Side-chain substitutions in a minibinder against an Rrf2 family regulator

The target was a bacterial transcriptional regulator of the Rrf2 family. Its binding site combined an exposed hydrophobic helical surface with neighbouring charged side chains and a short loop.

Target sequence: MKLSTRSRYGVRMMADLAENFGRKSVFLKDIAKREEISEKYLSIIIIPLRGAGLIQSIRGAHGGYTLAKRPEEITIQDIFNALEGKICLVECIENPKECSRVGICPTRDIWSVLGEKIREILNSVTLADIVRTRREKAGNNIMNYI

Starting minibinder, 73 residues: GPEREYRIKIALLKIAGANDKFEEEIAKAFNEDDSDKFDAEDLKKLVEKLKNELPEEFNEHADLFEELMEILQ

The predicted pose of the binder on its target:
């Protein structure tokens, strides 16, 4: 199972914005530099994130972007819904008429349960949790030995 | 202009969303380019690359690529 490039990069973009939330707005080129993701690609994936109400643009001489909600109010599932829609492990769950074995395939039930557990986990993790984890790892490196 | 650049981004988002292989190739091409501009000739080369490398996928979504090519003219 692989996460799409837009989901992986989207979470990194959102985490970068969360680090600056409440302090300053952020230009895409600065996110691009810090996260090592092309500015062109960020400018594409930000569109659905803004459309979902997760990011807002800031007007003025020092424009840029910021989160439209507090990091505690944004789950990883919110980000994936904006970029991917519903996560589905196998096609027969999403398109049951594509599989002639729907209703008798025992492994389809396993994939459905797994998909639900994944969604539950993603709904339980906020962007604030991601920022906290990033800060704890940075602090742990410092405490382990500066 | 800004309107044309936005239309390009929407067209690219549609193409990337249609197939993960398209998205991978678009992301790779953009990561290899330090420019922040959506140059029409570079995008035409990218479309040709996708057509040659992913012919079945390209033909399945030909309408999306036609939309992008119209914007690039």
């Amino acid at each position: 199972m692989k996460l799409s490039t837009r989901s992986r990069y989207g979470v990194r973009m959102m985490a970068d914005l969360a680090e600056n939330f409440g302090r300053k707005s952020v230009f895409l080129k600065d996110i691009a530099k810090r996260e090592e993701i092309s500015e062109k690609y960020l400018s594409i994936i930000i569109i659905p994130l803004r459309g979902a109400g997760l990011i807002q643009s800031i007007r003025g001489a020092h424009g840029g972007y910021t989160l439209a909600k507090r990091p505690e109010e944004i789950t990883i599932q919110d980000i994936f819904n904006a970029l991917e829609g519903k996560i589905c492990l196998v096609e027969c769950i999403e398109n049951p008429k594509e599989c002639s074995r729907v209703g008798i395939c025992p492994t389809r039930d396993i994939w459905s349960v797994l998909g639900e557990k994944i969604r539950e986990i993603l709904n339980s993790v906020t962007l604030a949790d991601i920022v906290r984890t990033r800060r704890e790892k940075a602090g742990n490196n410092i405490m382990n030995y500066i | 202009g800004p309107e044309r650049e936005y239309r390009i981004k929407i067209a690219l988002l549609k193409i990337a969303g249609a197939n993960d292989k398209f998205e991978e190739e678009i992301a790779k091409a953009f990561n290899e380019d330090d420019s922040d501009k959506f140059d029409a000739e570079d995008l035409k080369k990218l479309v040709e690359k996708l057509k040659n490398e992913l012919p079945e996928e390209f033909n399945e979504h030909a309408d999306l690529f036609e939309e992008l090519m119209e914007i690039l003219q």

All structures and binding outcomes here were predictions, with no experimental measurements behind them. Each mutant was compared with the parent sequence, meaning the best design up to that point.

In the starting model, binder helix 1 lay against target Ile44, Ile47 and Pro48. Helix 2 ran past target Arg6 and Tyr41, and the loop after it met target Lys40.

1. Glu23Trp replaced a helix 2 glutamate that lay against target Thr5, Arg6 and Tyr41, formed a salt bridge with Arg6, and hydrogen-bonded to Tyr41 and the Arg6 backbone. The substitution greatly weakened predicted affinity. The mutant could not be placed reliably on the target, probably because a bulky, neutral indole could not sustain this polar network.

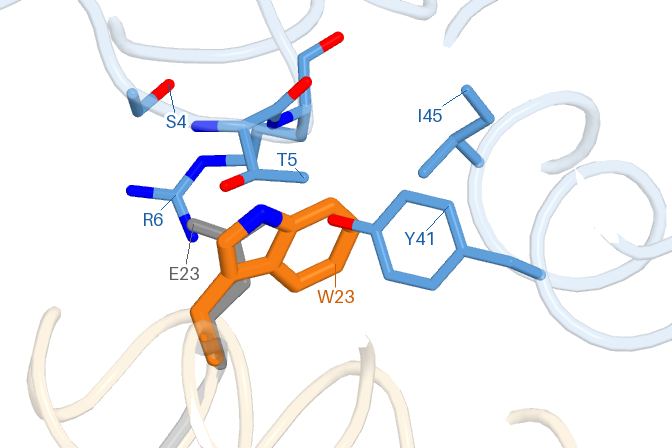
Glu23Trp overlaid on the parent pose near target Thr5, Arg6 and Tyr41, with the old side chain gray, the new one orange and target residues blue. Here and below, any dashes link polar atoms that lie close in one sampled model; the text goes by what most predictions agree on, which may be fewer bonds.

2. Asn31Leu removed a helix 2 amide that hydrogen-bonded to the backbone of target Ser38. Predicted binding was preserved, and the parent sequence stayed. Leucine only grazed target Ile37 and Ser38, while binder Tyr6 gained contact with target Ile47. The lost bond may have been worth little, or the new packing may have offset it.

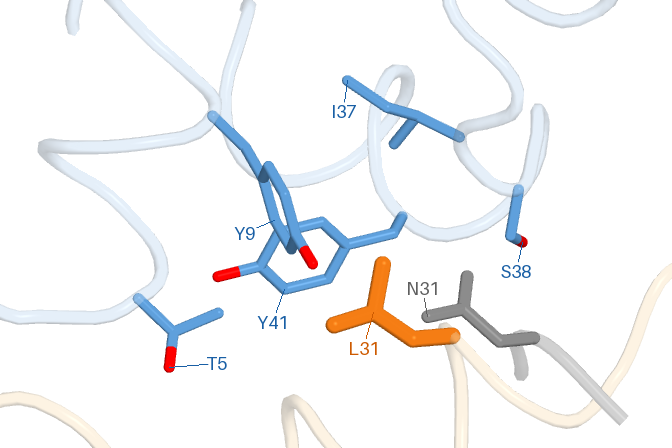
Asn31Leu beside target Ile37, Ser38 and Tyr41.

3. Asn31Gln lengthened the same side chain, the partner of the target Ser38 backbone, by a methylene. What it produced was much tighter predicted binding, and this mutant became the parent sequence. Glutamine hydrogen-bonded to the backbone of target Glu36 as well as Ser38. Its longer reach plausibly helped seat this version of the binder against the target loop.

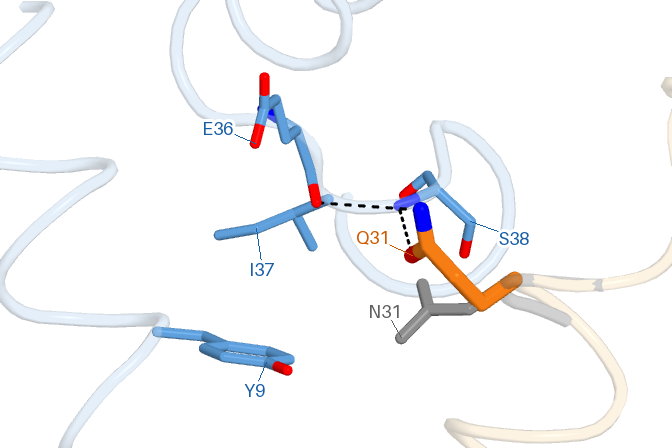
Asn31Gln beside target Glu36, Ile37 and Ser38.

4. Lys37Glu reversed the charge of a binder loop residue whose backbone hydrogen-bonded to target Lys40. This left predicted affinity about as it was, and the substitution was not kept. Glutamate made the same bond, which presumably tolerated the reversal because it did not involve the binder's side chain.

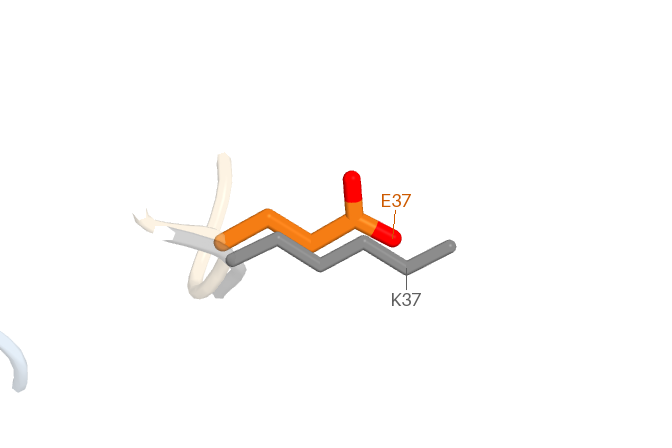
Lys37Glu, with no target residue near enough to be drawn.

5. Asp33Glu extended a binder loop residue that formed a salt bridge with target Lys40. Modelled binding was maintained, with no change of parent sequence. The bridge persisted, suggesting that the flexible lysine could meet a carboxylate at either length.

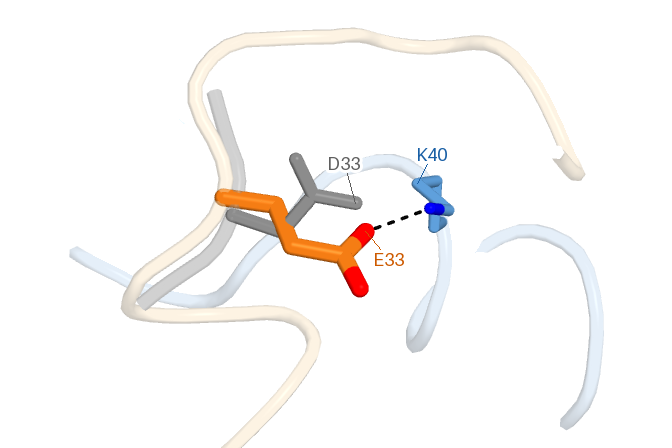
Asp33Glu beside target Lys40.

6. Gln31Ser shortened the binder side chain that reached the backbone of target Glu36 and Ser38. The result was far weaker predicted binding. No dependable arrangement of the complex emerged. Serine may have been too short to reach the loop while offering little nonpolar surface in exchange, although there were no trustworthy contacts to confirm this.

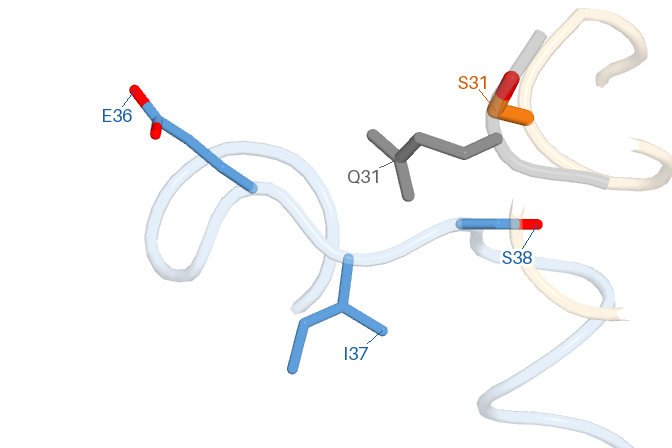
Gln31Ser with target Glu36, Ile37 and Ser38.

7. Tyr6Val/Asp33Trp changed both a helix 1 tyrosine resting on target Ile47 and the loop aspartate paired with target Lys40. Together they sharply lowered computed affinity. Valine made no consistent target contact, and tryptophan merely brushed Lys40. The backbone of binder Ser35 gained a hydrogen bond to that lysine, but binder Ile10 lost its packing against target Ile47, and binder Asp20 lost its salt bridge with target Arg6. Reduced hydrophobic coverage and lost charge pairing could both have mattered, so neither substitution could be blamed alone.

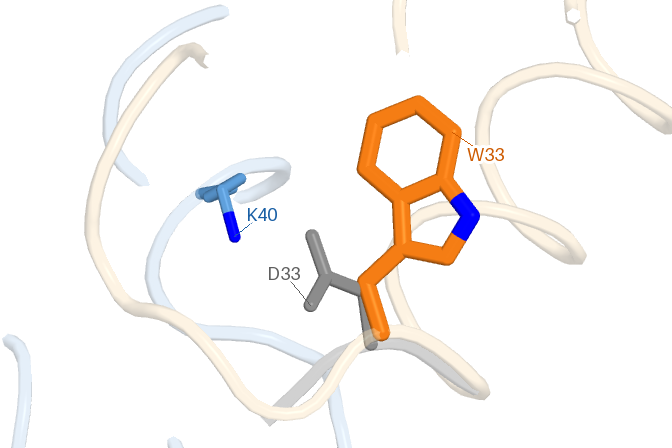
The Asp33Trp substitution beside target Lys40.

8. Glu23Tyr put a phenol in place of the binder carboxylate that engaged target Thr5, Arg6 and Tyr41. Predicted binding was severely impaired. As with tryptophan, the binder's placement became uncertain. Tyrosine can hydrogen-bond, so that ability alone seemed insufficient, and the site probably needed negative charge, a smaller group, or both.

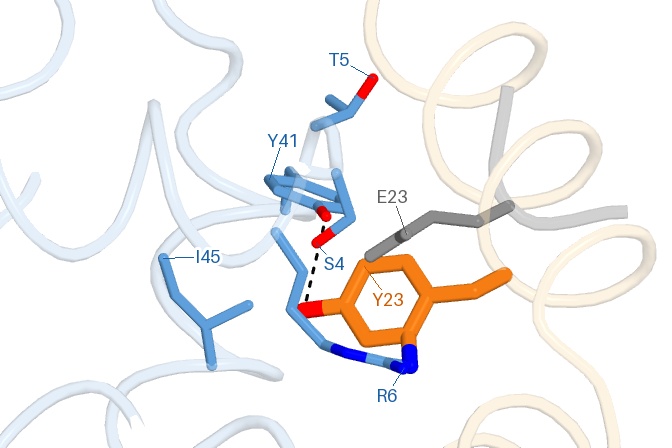
Glu23Tyr overlaid on the parent pose near target Thr5, Arg6 and Tyr41.

9. Ala16Ile enlarged a helix 1 residue that, in the current parent sequence, only skimmed target Arg6. It produced tighter predicted binding and was carried forward. The backbone of Ile16 hydrogen-bonded to Arg6, as that of alanine had in the starting model. The benefit was therefore probably indirect, with a branched hydrophobic side chain helping this end of the helix settle against the target.

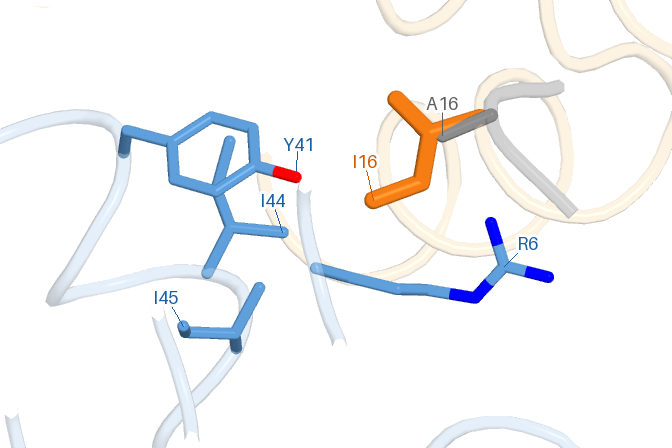
Ala16Ile among target Arg6, Tyr41, Ile44 and Ile45.

10. Ser35Asp added negative charge at a binder loop position in marginal contact with target Lys40. Predicted affinity stayed about level, so serine was retained. Aspartate hydrogen-bonded to Lys40 through its backbone but formed no salt bridge. With binder Asp33 already paired to that lysine, another acid may have had little to add.

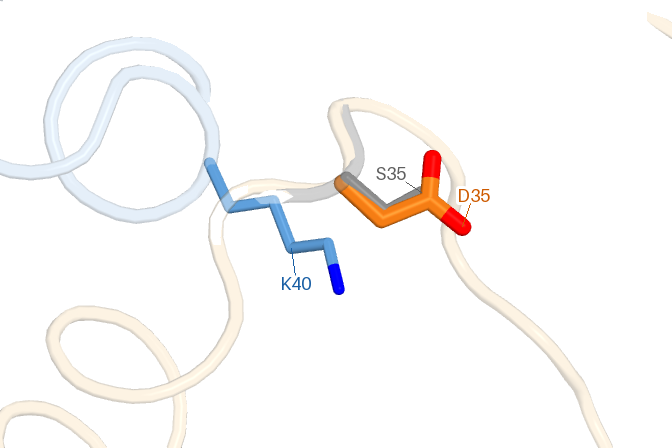
Ser35Asp beside target Lys40.

11. Gly17Gln/Glu23Asp replaced a helix 1 glycine that scarcely met target Arg6 and shortened the acid engaging target Thr5, Arg6 and Tyr41. Computed binding was improved, and the double mutant became the parent sequence. Gln17 hydrogen-bonded to the backbone of target Leu83. Asp23 kept the salt bridge and hydrogen bonds but no longer packed against Tyr41. Binder Ile16 now lay against target Arg6 and Tyr41, and binder Leu13 gained contact with target Ile47 as binder Tyr6 lost it. The new polar anchor and the repacking could each have helped, but neither substitution was tested alone.

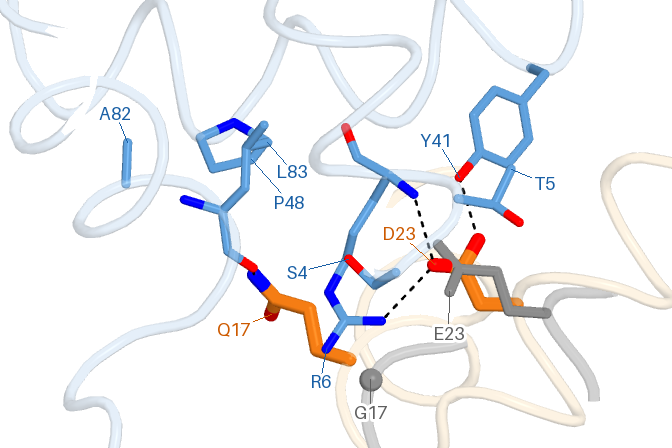
Gly17Gln/Glu23Asp with target Thr5, Arg6, Tyr41 and Leu83.

12. Leu13Ile/Lys37Gln altered a helix 1 leucine covering target Ile44, Ile47 and Pro48, along with the loop residue whose backbone bonded to target Lys40. The pair gave essentially unaltered predicted binding and was not adopted. Ile13 still met target Ile44 and Pro48 but traded Ile47 for Ile45, while Gln37 kept the backbone bond. The hydrophobic patch apparently accepted either branching pattern.

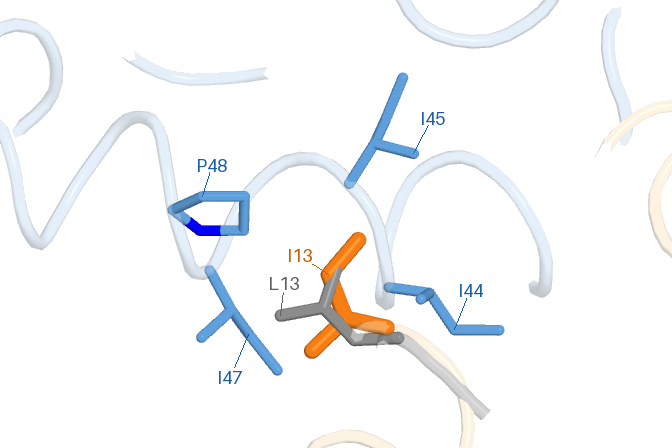
The Leu13Ile substitution with target Ile44, Ile45, Ile47 and Pro48.

13. Phe30Leu removed a helix 2 aromatic ring nestled against target Lys40, Tyr41 and Ile44. This greatly reduced predicted affinity. Leucine made only glancing contact with Ile44, and the binder shifted. Its Ile10 and Leu13 came away from target Ile47, and its Gln31 lost the bond to target Glu36. The broad ring probably supported the alignment of both helices in a way that a smaller aliphatic group could not.

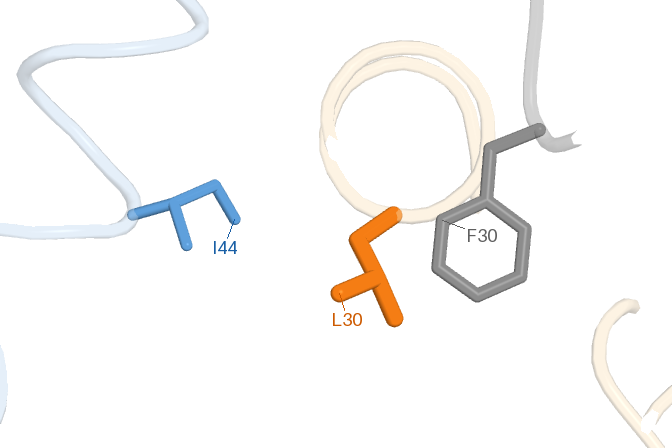
Phe30Leu near target Ile44, with the parent binder overlaid on the mutant's pose.

14. Lys9Ile removed the charge from a helix 1 residue lying along target Ser43, Ile44 and Ile47. Binding was predicted to be preserved, and lysine stayed. Isoleucine covered the same residues, although packing was lost between binder Ile10 and target Ile47, and between binder Gln31 and target Ile37. Lysine had probably contributed through its hydrocarbon stem, which isoleucine could replace.

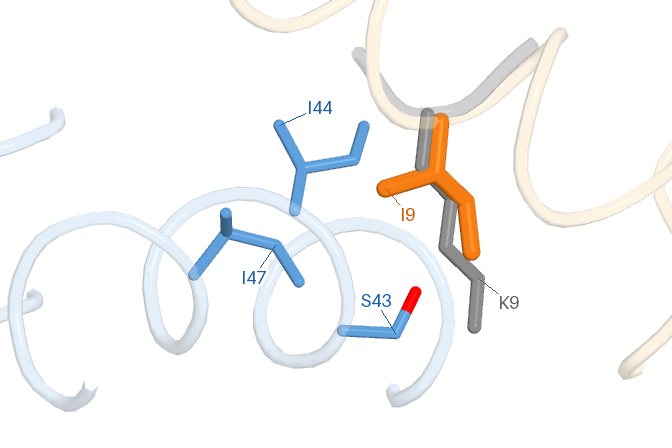
Lys9Ile beside target Ser43, Ile44 and Ile47.

15. Gln31Val replaced the binder glutamine that bonded to the backbone of target Glu36 and Ser38 and rested against Ile37. What followed was little change in modelled binding, and glutamine was retained. Valine only lightly touched Ser38, so the hydrogen bonds were evidently dispensable in this background. The contacts did not explain the contrast with serine. The substitutions since acquired at binder positions 16, 17 and 23 may have reduced reliance on this loop.

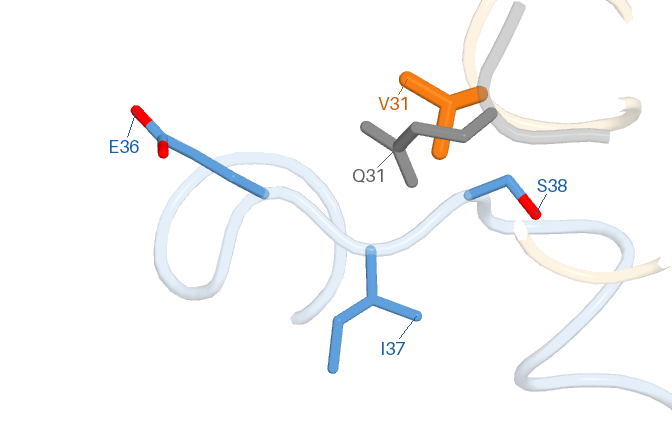
Gln31Val beside target Glu36, Ile37 and Ser38.

16. Ser35Gln lengthened the binder loop residue at the fringe of target Lys40. It left expected affinity much the same and was set aside. Glutamine also made only slight contact with Lys40, consistent with a peripheral position where the side chain mattered little.

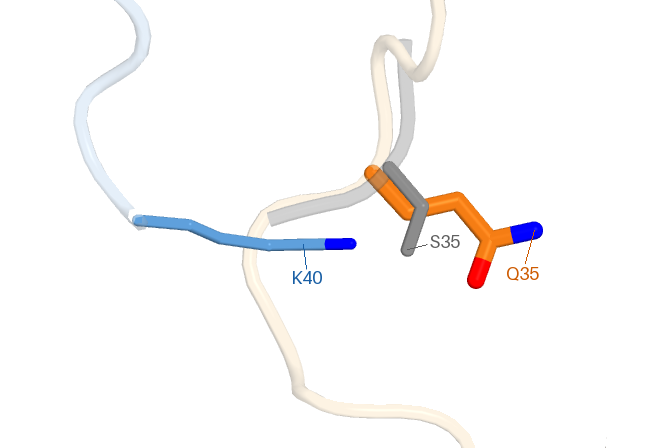
Ser35Gln beside target Lys40.

17. Ile16Val trimmed a binder residue that packed against target Arg6, Tyr41 and Ile44 and bonded through its backbone to Arg6. Predicted binding was maintained, and the parent sequence kept isoleucine. Valine retained the bond and packing with Arg6 but lost the other contacts. A smaller branched side chain thus seemed sufficient, with the interaction at Arg6 perhaps mattering most.

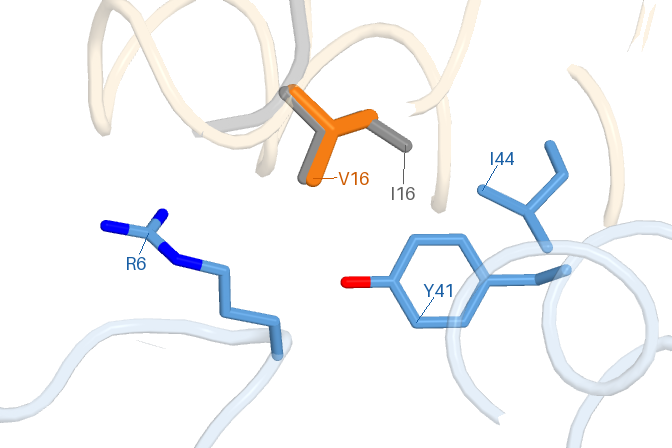
Ile16Val among target Arg6, Tyr41 and Ile44.

18. Lys37Tyr introduced an aromatic ring at the binder loop position whose backbone bonded to target Lys40. It produced no appreciable change in computed binding and was not kept. The backbone bond remained, and binder Ser35 gained a hydrogen bond to Lys40. As with glutamate and glutamine, position 37 appeared to act mainly through its main chain.

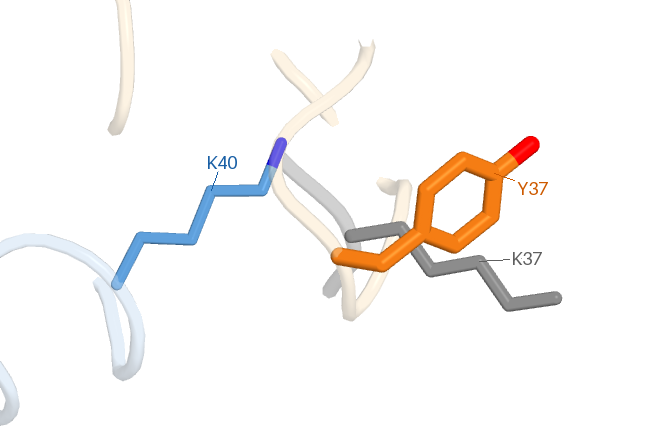
Lys37Tyr beside target Lys40.

The best design overall was mutant 11, which carried Ala16Ile/Gly17Gln/Glu23Asp/Asn31Gln relative to the start. It was predicted to bind far better than the starting minibinder, and its interface was modelled with confidence.

Final sequence: GPEREYRIKIALLKIIQANDKFDEEIAKAFQEDDSDKFDAEDLKKLVEKLKNELPEEFNEHADLFEELMEILQ

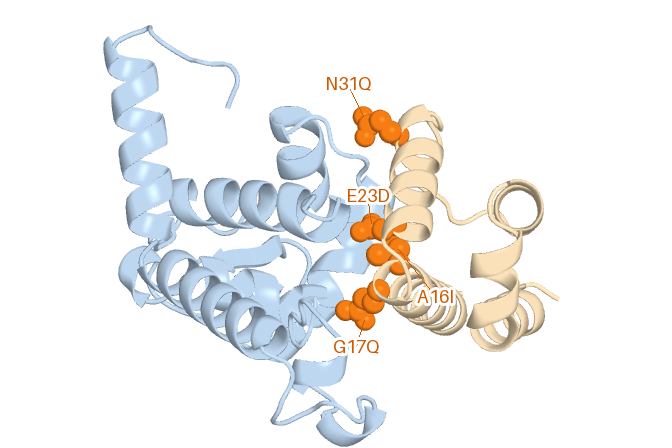
The final complex, with the target pale blue, the binder pale orange and the side chains that differ from the start shown as orange spheres.

Taken together, the predictions favored an acid at binder position 23, facing target Arg6 and Tyr41, and phenylalanine at position 30, against target Lys40, Tyr41 and Ile44. Around these, binder positions 9, 10, 12 and 13 and Phe38 supplied hydrocarbon surface to the target patch formed by Ile44, Ile47 and Pro48. A branched hydrophobic residue, isoleucine or valine, suited binder position 16.

At the edges, the models favored binder Gln31 reaching the target loop backbone, although valine served about as well in the final background. Binder Gln17, which reached target Leu83, was favored in combination with Asp23. Either acid at binder position 33 paired with target Lys40, while positions 35 and 37 tolerated varied side chains. The predictions argued against large aromatics at binder position 23, leucine at 30, serine at 31, and the combination Tyr6Val/Asp33Trp.